A nanobody against an RloB domain-containing protein

The target is an RloB domain-containing protein from Sphingomonadales, possibly just one domain of it. The site spans several helices and strands with adjoining loops, and mixes hydrophobic patches with charged side chains.

Target sequence: MKRSRDTRSIQRRKASREPRQFLLIVCEGESTEPAYFAHYRRKLRLANVGIDICGAECGSDPKSVVKYAEARFKKDPSIDKCFCVIDRDRHLTDNFQGAISSGKSINNLYKNRDFIVHVSDPCIEYWFILHFQYTRTPFTESGQKSRGGCAVDKLVSLWPEYRKNLPDIGLSLEPRSAQARTNAIKALRDAETTSEPNPSTSLHLLIQELERMAARNNADAA

Starting nanobody: EVQLVESGGGLVQPGGSLRLSCAASGGTLSSSSMGWFRQAPGKEREFVAAIEWSGGRTAYADSVKGRFTISADNSKNTAYLQMNSLKPEDTAVYYCAKFWSAWQFDWGQGTLVTVSS

Backbone model:
Amino acid sequence: MKRSRDTRSIQRRKASREPRQFLLIVCEGESTEPAYFAHYRRKLRLANVGIDICGAECGSDPKSVVKYAEARFKKDPSIDKCFCVIDRDRHLTDNFQGAISSGKSINNLYKNRDFIVHVSDPCIEYWFILHFQYTRTPFTESGQKSRGGCAVDKLVSLWPEYRKNLPDIGLSLEPRSAQARTNAIKALRDAETTSEPNPSTSLHLLIQELERMAARNNADAA
Amino acid sequence: EVQLVESGGGLVQPGGSLRLSCAASGGTLSSSSMGWFRQAPGKEREFVAAIEWSGGRTAYADSVKGRFTISADNSKNTAYLQMNSLKPEDTAVYYCAKFWSAWQFDWGQGTLVTVSS
Repeated sequence: MKRSRDTRSIQRRKASREPRQFLLIVCEGESTEPAYFAHYRRKLRLANVGIDICGAECGSDPKSVVKYAEARFKKDPSIDKCFCVIDRDRHLTDNFQGAISSGKSINNLYKNRDFIVHVSDPCIEYWFILHFQYTRTPFTESGQKSRGGCAVDKLVSLWPEYRKNLPDIGLSLEPRSAQARTNAIKALRDAETTSEPNPSTSLHLLIQELERMAARNNADAA
Repeated sequence: EVQLVESGGGLVQPGGSLRLSCAASGGTLSSSSMGWFRQAPGKEREFVAAIEWSGGRTAYADSVKGRFTISADNSKNTAYLQMNSLKPEDTAVYYCAKFWSAWQFDWGQGTLVTVSS
């Protein structure tokens, strides 16, 4: 290769790094999750957040989502943080728990970079429910309806305009965000105390990171 | 992989104070919660307090609100539990935890707090 006669381009090398971290969010769901996070990215003006959808090539199970995310994370060292977003819903327990274990292993390999698997049990709609009320009552299958379907029904009862493709979900929920984050912490503590993860979510931690990044970007601009 | 080490437990009189520390090593704490749970003899483990590592939001059990304060020092990878106005009912082994979800908890070994005359 050539050392080559060219002097090394400073632009190509990026002689100094931007101080801002890059976050990649990898979504299991195809419509609701990407739209929710894209709205947050736009609202908070976060140029340093990418959103990938784990599409047909990677499969739809939790292990496949984590494997896809790891490939992106490994290939691109400019990604400082990678967050997989998965629902517990109807996935096989071994696959789901395998995804959790794999995420921990990946995170341990990359000590200066974060690889985190965020879970909503049964699904992201439980995170939306927490914007309207606190509940720890388990979602159970009912007739032909999954636990996730029951969570959607509960959400619609609290928020009749909701549908999976609703534009501006983030804008609609923003006024309730602080309460939702408090509710999510409370739900996690109760899940541990009772050994019952249904329902719970870690999405409040993801949202906190987006807000931290926005605050950091604003401070740097000042 | 994260290792959590509690310290600061001991014997204290009712009305006294203690400060527990939980030092974390072997991993990153960003994007997680840190907290304390406690277990008294013959009782089930119960939640005490938690703090979101990156944003500082806190949560407390009703039984300790106003008496206990959780805080974090990111430069030392350490969370603290300041326990004031201690009562005999606060006697327990206090466990530090790092967690993201109901599926991912890492636990310390525990530190004993005894409140008695």

Numbering is sequential along each chain, not an antibody scheme. All structures and changes in binding here are computed, not measured.

At the start, the binder's CDR1 lies by the target's Lys81, Phe83 and Asp114, and CDR2 by its Arg181, Leu205 and Gln208. CDR3 reaches from the target's Phe96 and Ile116 to its Leu188 and Glu192, the last also met by the framework. Each mutant is built on, and compared with, the best design so far, the template.

M34I+W103Y produces tighter predicted binding. The binder's position 34, in CDR1, makes no lasting contact either way. In CDR3, Tyr103 keeps the tryptophan's contacts with the target's Phe96, Val119, Asp121 and Pro197, gives up Arg88, and adds a hydrogen bond to Asp121. A ring with a hydroxyl plausibly suits this partly polar patch, though Ile34 may also contribute. Both mutations enter the template.

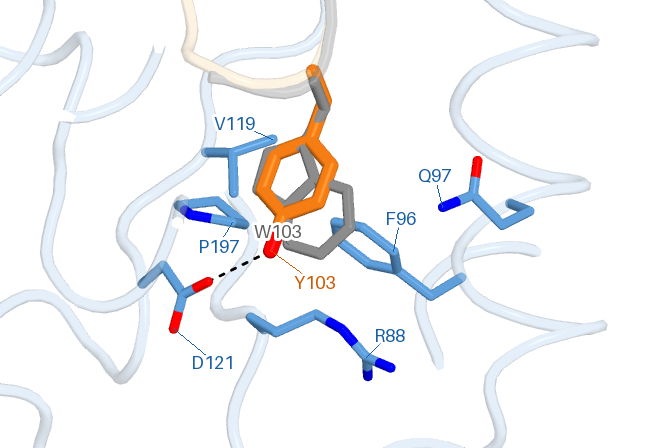
W103Y beside the target's Phe96, Val119, Asp121 and Pro197, with the old side chain gray, the new one orange and target residues blue. In every panel, a dashed line is a polar contact in that particular model; a bond that most other predictions lack is treated as absent in the text.

S54T+F105H is predicted to destabilize the complex greatly. In the template, CDR2's Ser54 lies against the target's Gln208 and Arg212 and hydrogen-bonds to its Glu209, while CDR3's Phe105 rests on its Glu192. The mutant cannot be placed reliably, so crowding by threonine or poorer packing by histidine is only conjecture.

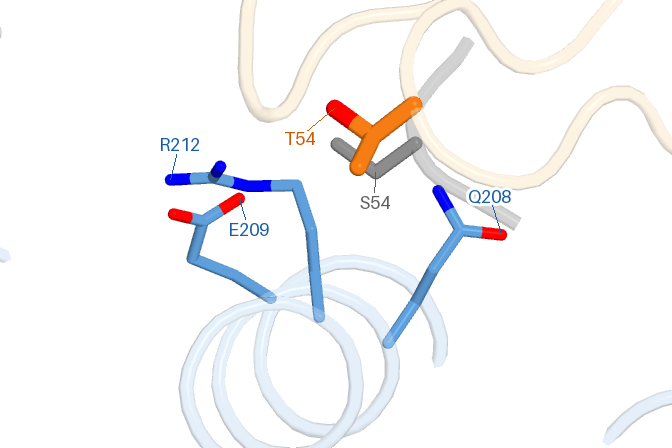
S54T with the target's Gln208, Glu209 and Arg212.

R57D is predicted to bind more loosely than the template. The binder's Arg57, in CDR2, touches the target's Arg181 and Ile185, bringing like charges together. Asp57 replaces those contacts with a salt bridge to Arg181, and framework Arg45 gains one to the target's Glu192. The charge pairing looks better, so perhaps the packing of a long side chain matters more here.

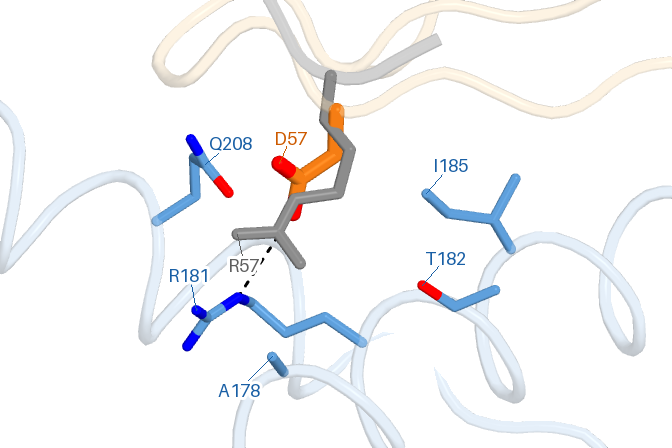
R57D with the target's Arg181, Ile185 and Gln208.

F99L+Y103F is modelled as a far worse binder, with no dependable pose. It shrinks the CDR3 side chain resting on the target's Leu188 and removes the hydroxyl that bonds to the target's Asp121. Either loss could be responsible.

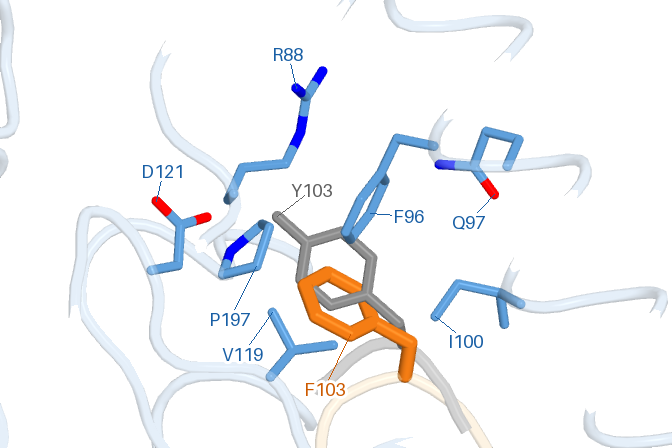
Y103F with the target's Phe96, Val119, Asp121 and Pro197.

Y103R+F105M is expected to come out far behind the template. Flexible chains replace the CDR3 rings that met the target's Phe96 patch and its Glu192. Arginine could in principle pair with the target's Asp121, but no credible arrangement emerges. Flat, rigid surfaces may be needed at one or both positions.

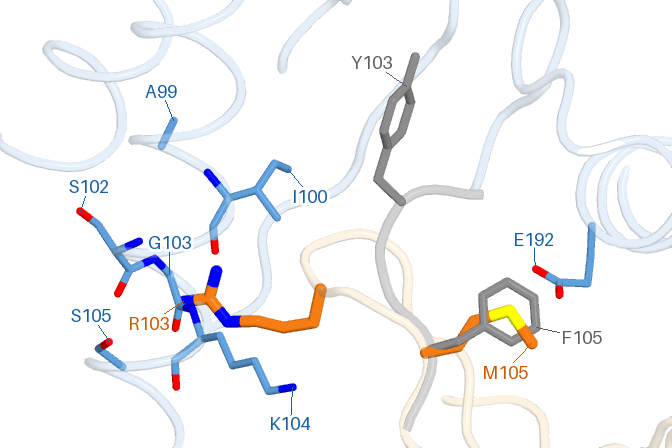
Y103R+F105M laid onto the template's pose, with the target's Ile100, Lys104 and Glu192.

With S31E, expected binding is greatly diminished. The binder's Ser31, in CDR1, sits against the target's Phe83, and the glutamate mutant has no trustworthy placement. A longer, negative side chain probably fits badly with the target's Asp114 and Glu209 nearby.

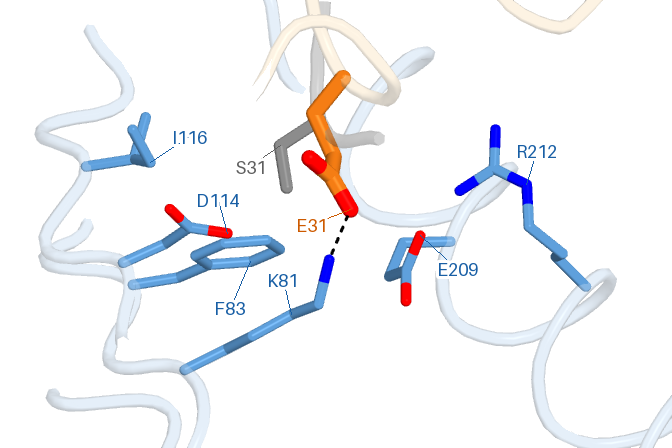
S31E with the target's Lys81, Phe83, Asp114 and Glu209.

S31G+E52A produces much weaker predicted binding. It trims away the serine that touches the target's Phe83 and most of the CDR2 glutamate that lies along its Ile185 and Leu205. Lost packing is a reasonable guess, but the pose is uncertain and the two effects cannot be separated.

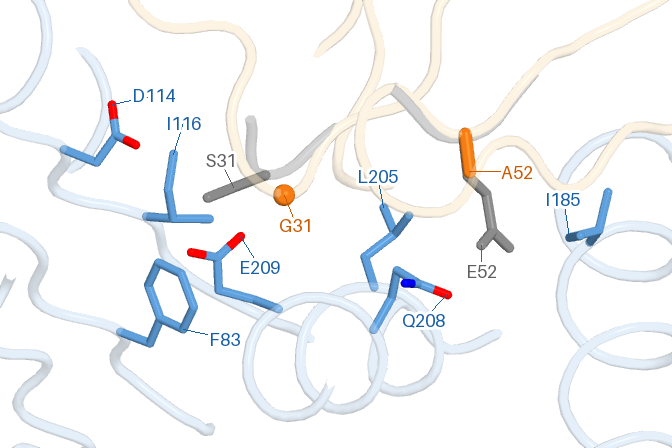
S31G+E52A laid onto the template's pose, with the target's Phe83, Ile185 and Leu205.

S54I+Y103T is computed to destabilize the complex severely, again leaving its geometry in doubt. Isoleucine cannot make the serine's hydrogen bond to the target's Glu209. Threonine keeps a hydroxyl but is probably too short to span the target's Phe96, Val119 and Asp121 as tyrosine does.

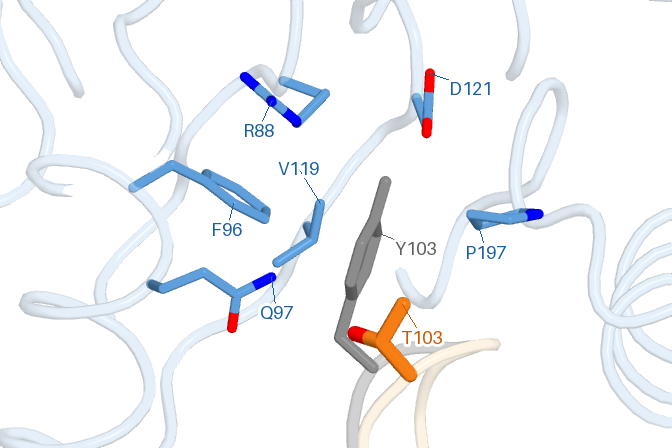
Y103T laid onto the template's pose, with the target's Phe96, Val119, Asp121 and Pro197.

F105K is predicted to be a looser binder than the template. Lys105 still lies on the target's Glu192 and adds a hydrogen bond to its backbone, but the surroundings shift. The binder's Phe99 moves from the target's Leu188 to Glu192, Phe37 leaves Glu192, and Glu1 loses a backbone hydrogen bond to the target's Asn108. New contacts from the binder's Phe47 to the target's Thr193, and from Trp100 to the target's Lys104, apparently do not compensate. The ring may help hold its neighbors in place.

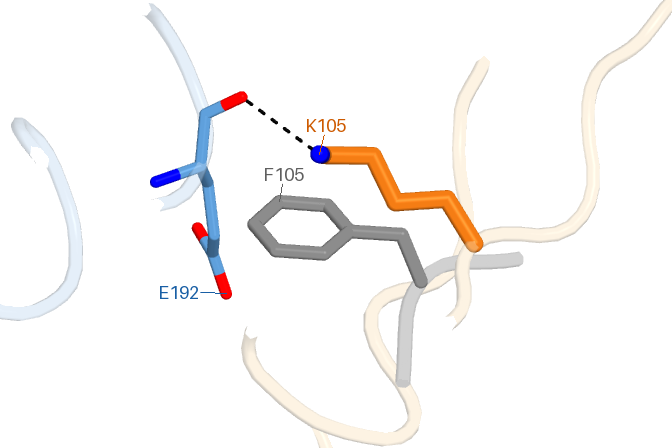
F105K with the target's Glu192.

F105R is predicted to bind far worse. Arginine might seem a natural partner for the target's Glu192, yet the mutant finds no convincing pose. As with lysine, opposite charge seems a poor substitute for phenylalanine's packing.

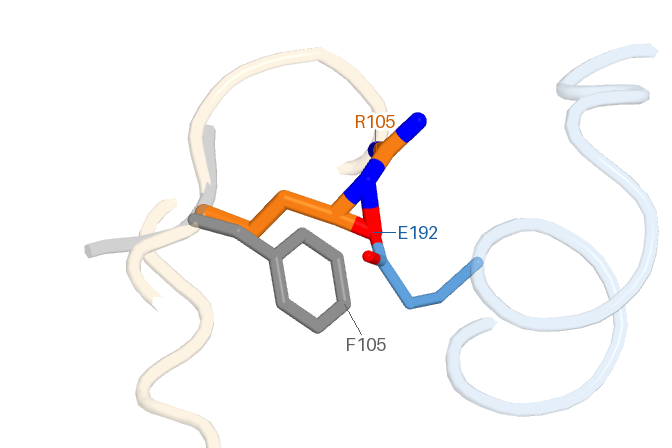
F105R with the target's Glu192.

E52D+W100V is expected to come out far ahead of the template. In CDR2, the shorter Asp52 keeps the target's Leu205 and lets go of Ile185. In CDR3, Val100 gives up the tryptophan's hydrogen bond to the backbone of the target's Val117, but keeps Ile116 and adds Leu205. Elsewhere, the binder's Ser101 reaches the target's Val119, Arg45 forms its salt bridge with Glu192, and Ser54 comes away from the target's Arg212. Smaller side chains may let the loops seat more closely, though neither mutation can be credited alone. Both join the template.

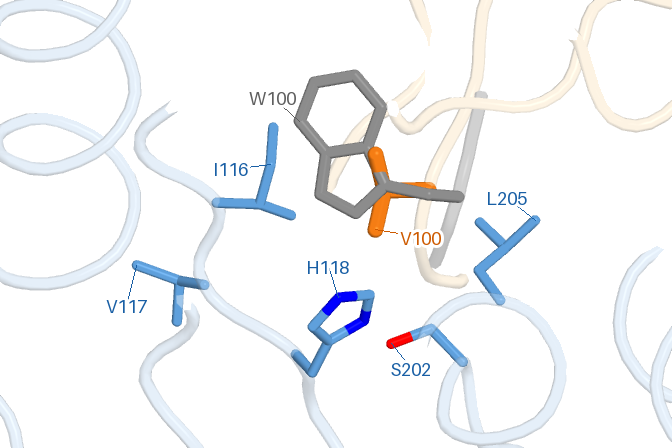
W100V with the target's Ile116, Val117 and Leu205.

With G55R+F105W, expected binding falls sharply and the pose becomes unreliable. CDR2's Gly55 only grazes the target's Gln208, and Phe105 rests on its Glu192. Both replacements add bulk, so crowding at either position is possible.

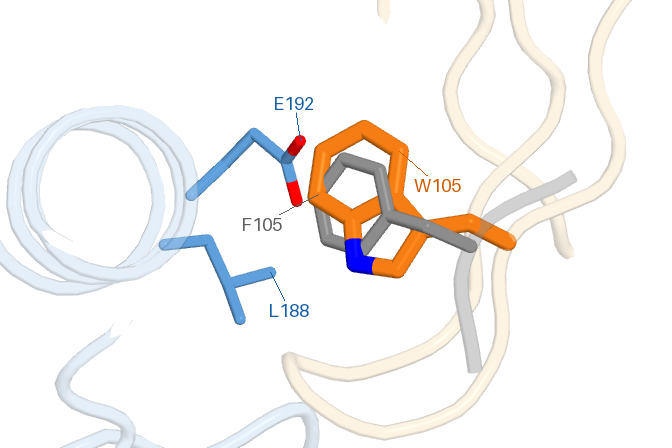
F105W with the target's Leu188 and Glu192.

S31D+G55S produces much weaker predicted binding. In this template, Ser31 hydrogen-bonds to the target's Lys81 and Asp114 and nestles against Phe83, Asp114 and Ile116. Asp31 keeps Phe83 and forms a salt bridge with Lys81, but puts its charge near the target's Asp114 and Glu209. Ser55 gains a hydrogen bond to the target's Gln208, while the binder's Phe37 and Arg45 both lose Glu192. Repulsion at position 31 would agree with S31E, although Ser55 may share the blame.

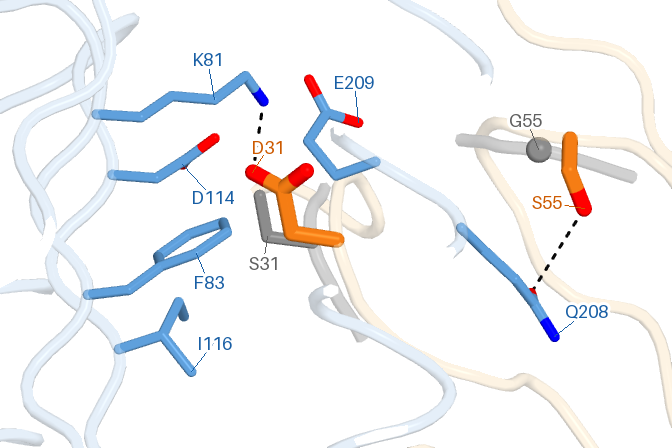
S31D+G55S with the target's Lys81, Asp114, Gln208 and Glu209.

D106E is predicted to destabilize the complex. CDR3's Asp106 makes a salt bridge with the target's Lys104, whereas Glu106 hardly reaches that lysine. The charge is unchanged, so the extra methylene presumably carries the carboxylate out of position.

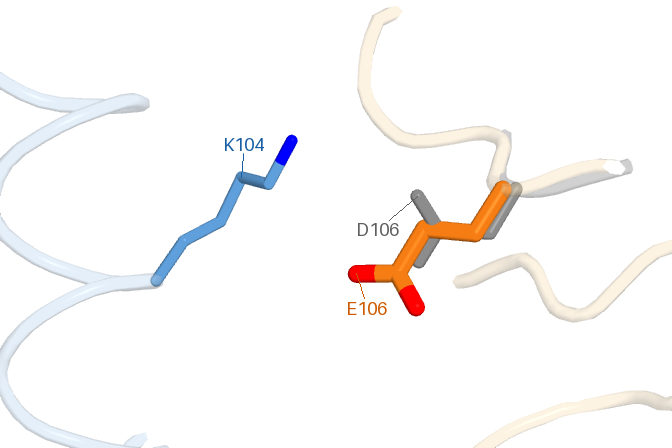
D106E with the target's Lys104.

R57K is predicted to bind more tightly than the template. Lys57 still lies against the target's Arg181, like charge notwithstanding, and adds contact with its Gln208, while the binder's Arg45 loses its salt bridge to Glu192. Together with R57D, this suggests that reach and fit count for more than charge here. The mutation is carried into the template.

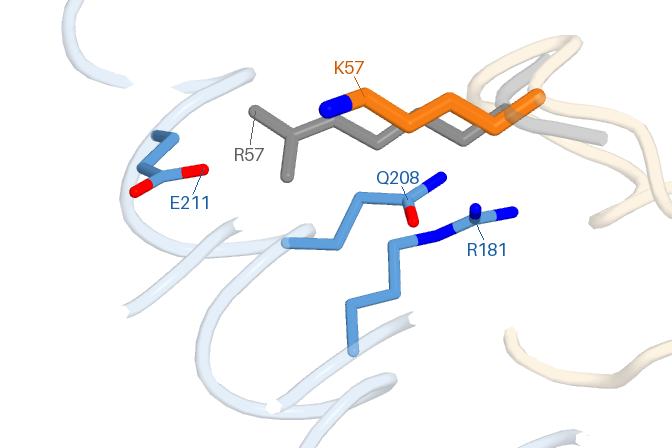
R57K with the target's Arg181 and Gln208.

F105K, now on this template, is modelled as a far worse binder. This time Lys105 forms a salt bridge with the target's Glu192, the binder's Asp52 picks up Ile185, and Val100 gains a backbone hydrogen bond to the target's Ser202. However, Ser31 loses its hydrogen bonds to the target's Lys81 and Asp114, and its packing against the latter. Removing the ring again seems to disturb contacts well beyond its own.

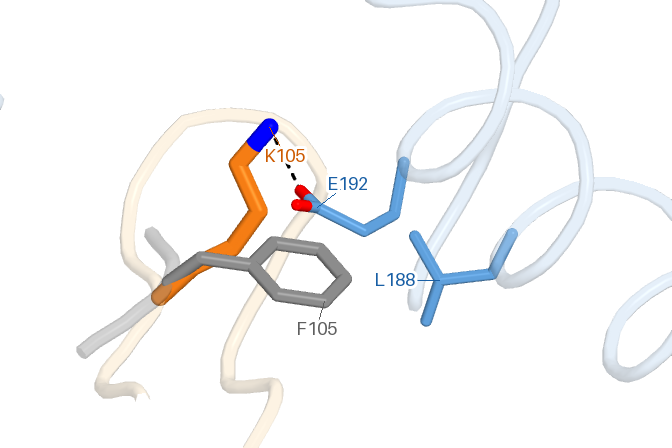
F105K with the target's Leu188 and Glu192.

The best design overall carries M34I+E52D+R57K+W100V+W103Y. It is predicted to bind far better than the starting nanobody, and its interface is modelled with confidence.

Final nanobody: EVQLVESGGGLVQPGGSLRLSCAASGGTLSSSSIGWFRQAPGKEREFVAAIDWSGGKTAYADSVKGRFTISADNSKNTAYLQMNSLKPEDTAVYYCAKFVSAYQFDWGQGTLVTVSS

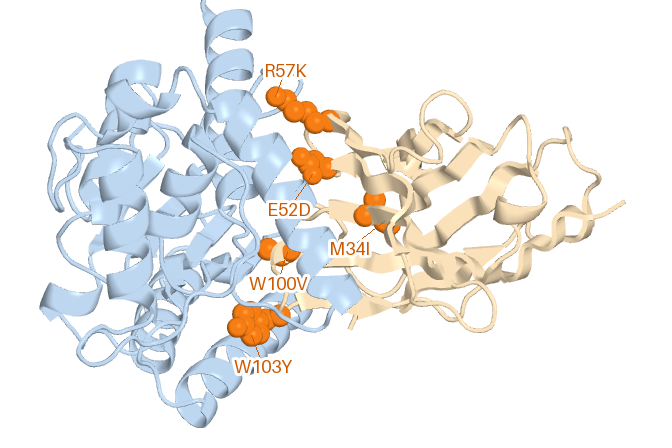
The whole final complex, target pale blue and binder pale orange, with side chains that differ from the start as orange spheres.

For this target, the predictions favor an interface carried largely by CDR3. They prefer tyrosine at binder position 103, covering the target's Phe96, Val119 and Pro197 and bonding to Asp121, and phenylalanine at 105, against Glu192. Asp106 has the length to pair with the target's Lys104, and Phe99 stays on its Leu188. Compact Val100 by the target's Ile116 and Asp52 by its Leu205 are favored as a pair. Tyr103 was likewise introduced only alongside Ile34.

In the other loops, the predictions favor a small, neutral serine at 31 between the target's Lys81 and Asp114, and a long lysine at 57 along its Arg181 and Gln208. Ser54 and Gly55 are best left small, though they were changed only in combinations. The things to avoid are an acid at 31, a positive charge at 105, a longer acid at 106, and trading a well-packed side chain for a tempting salt bridge.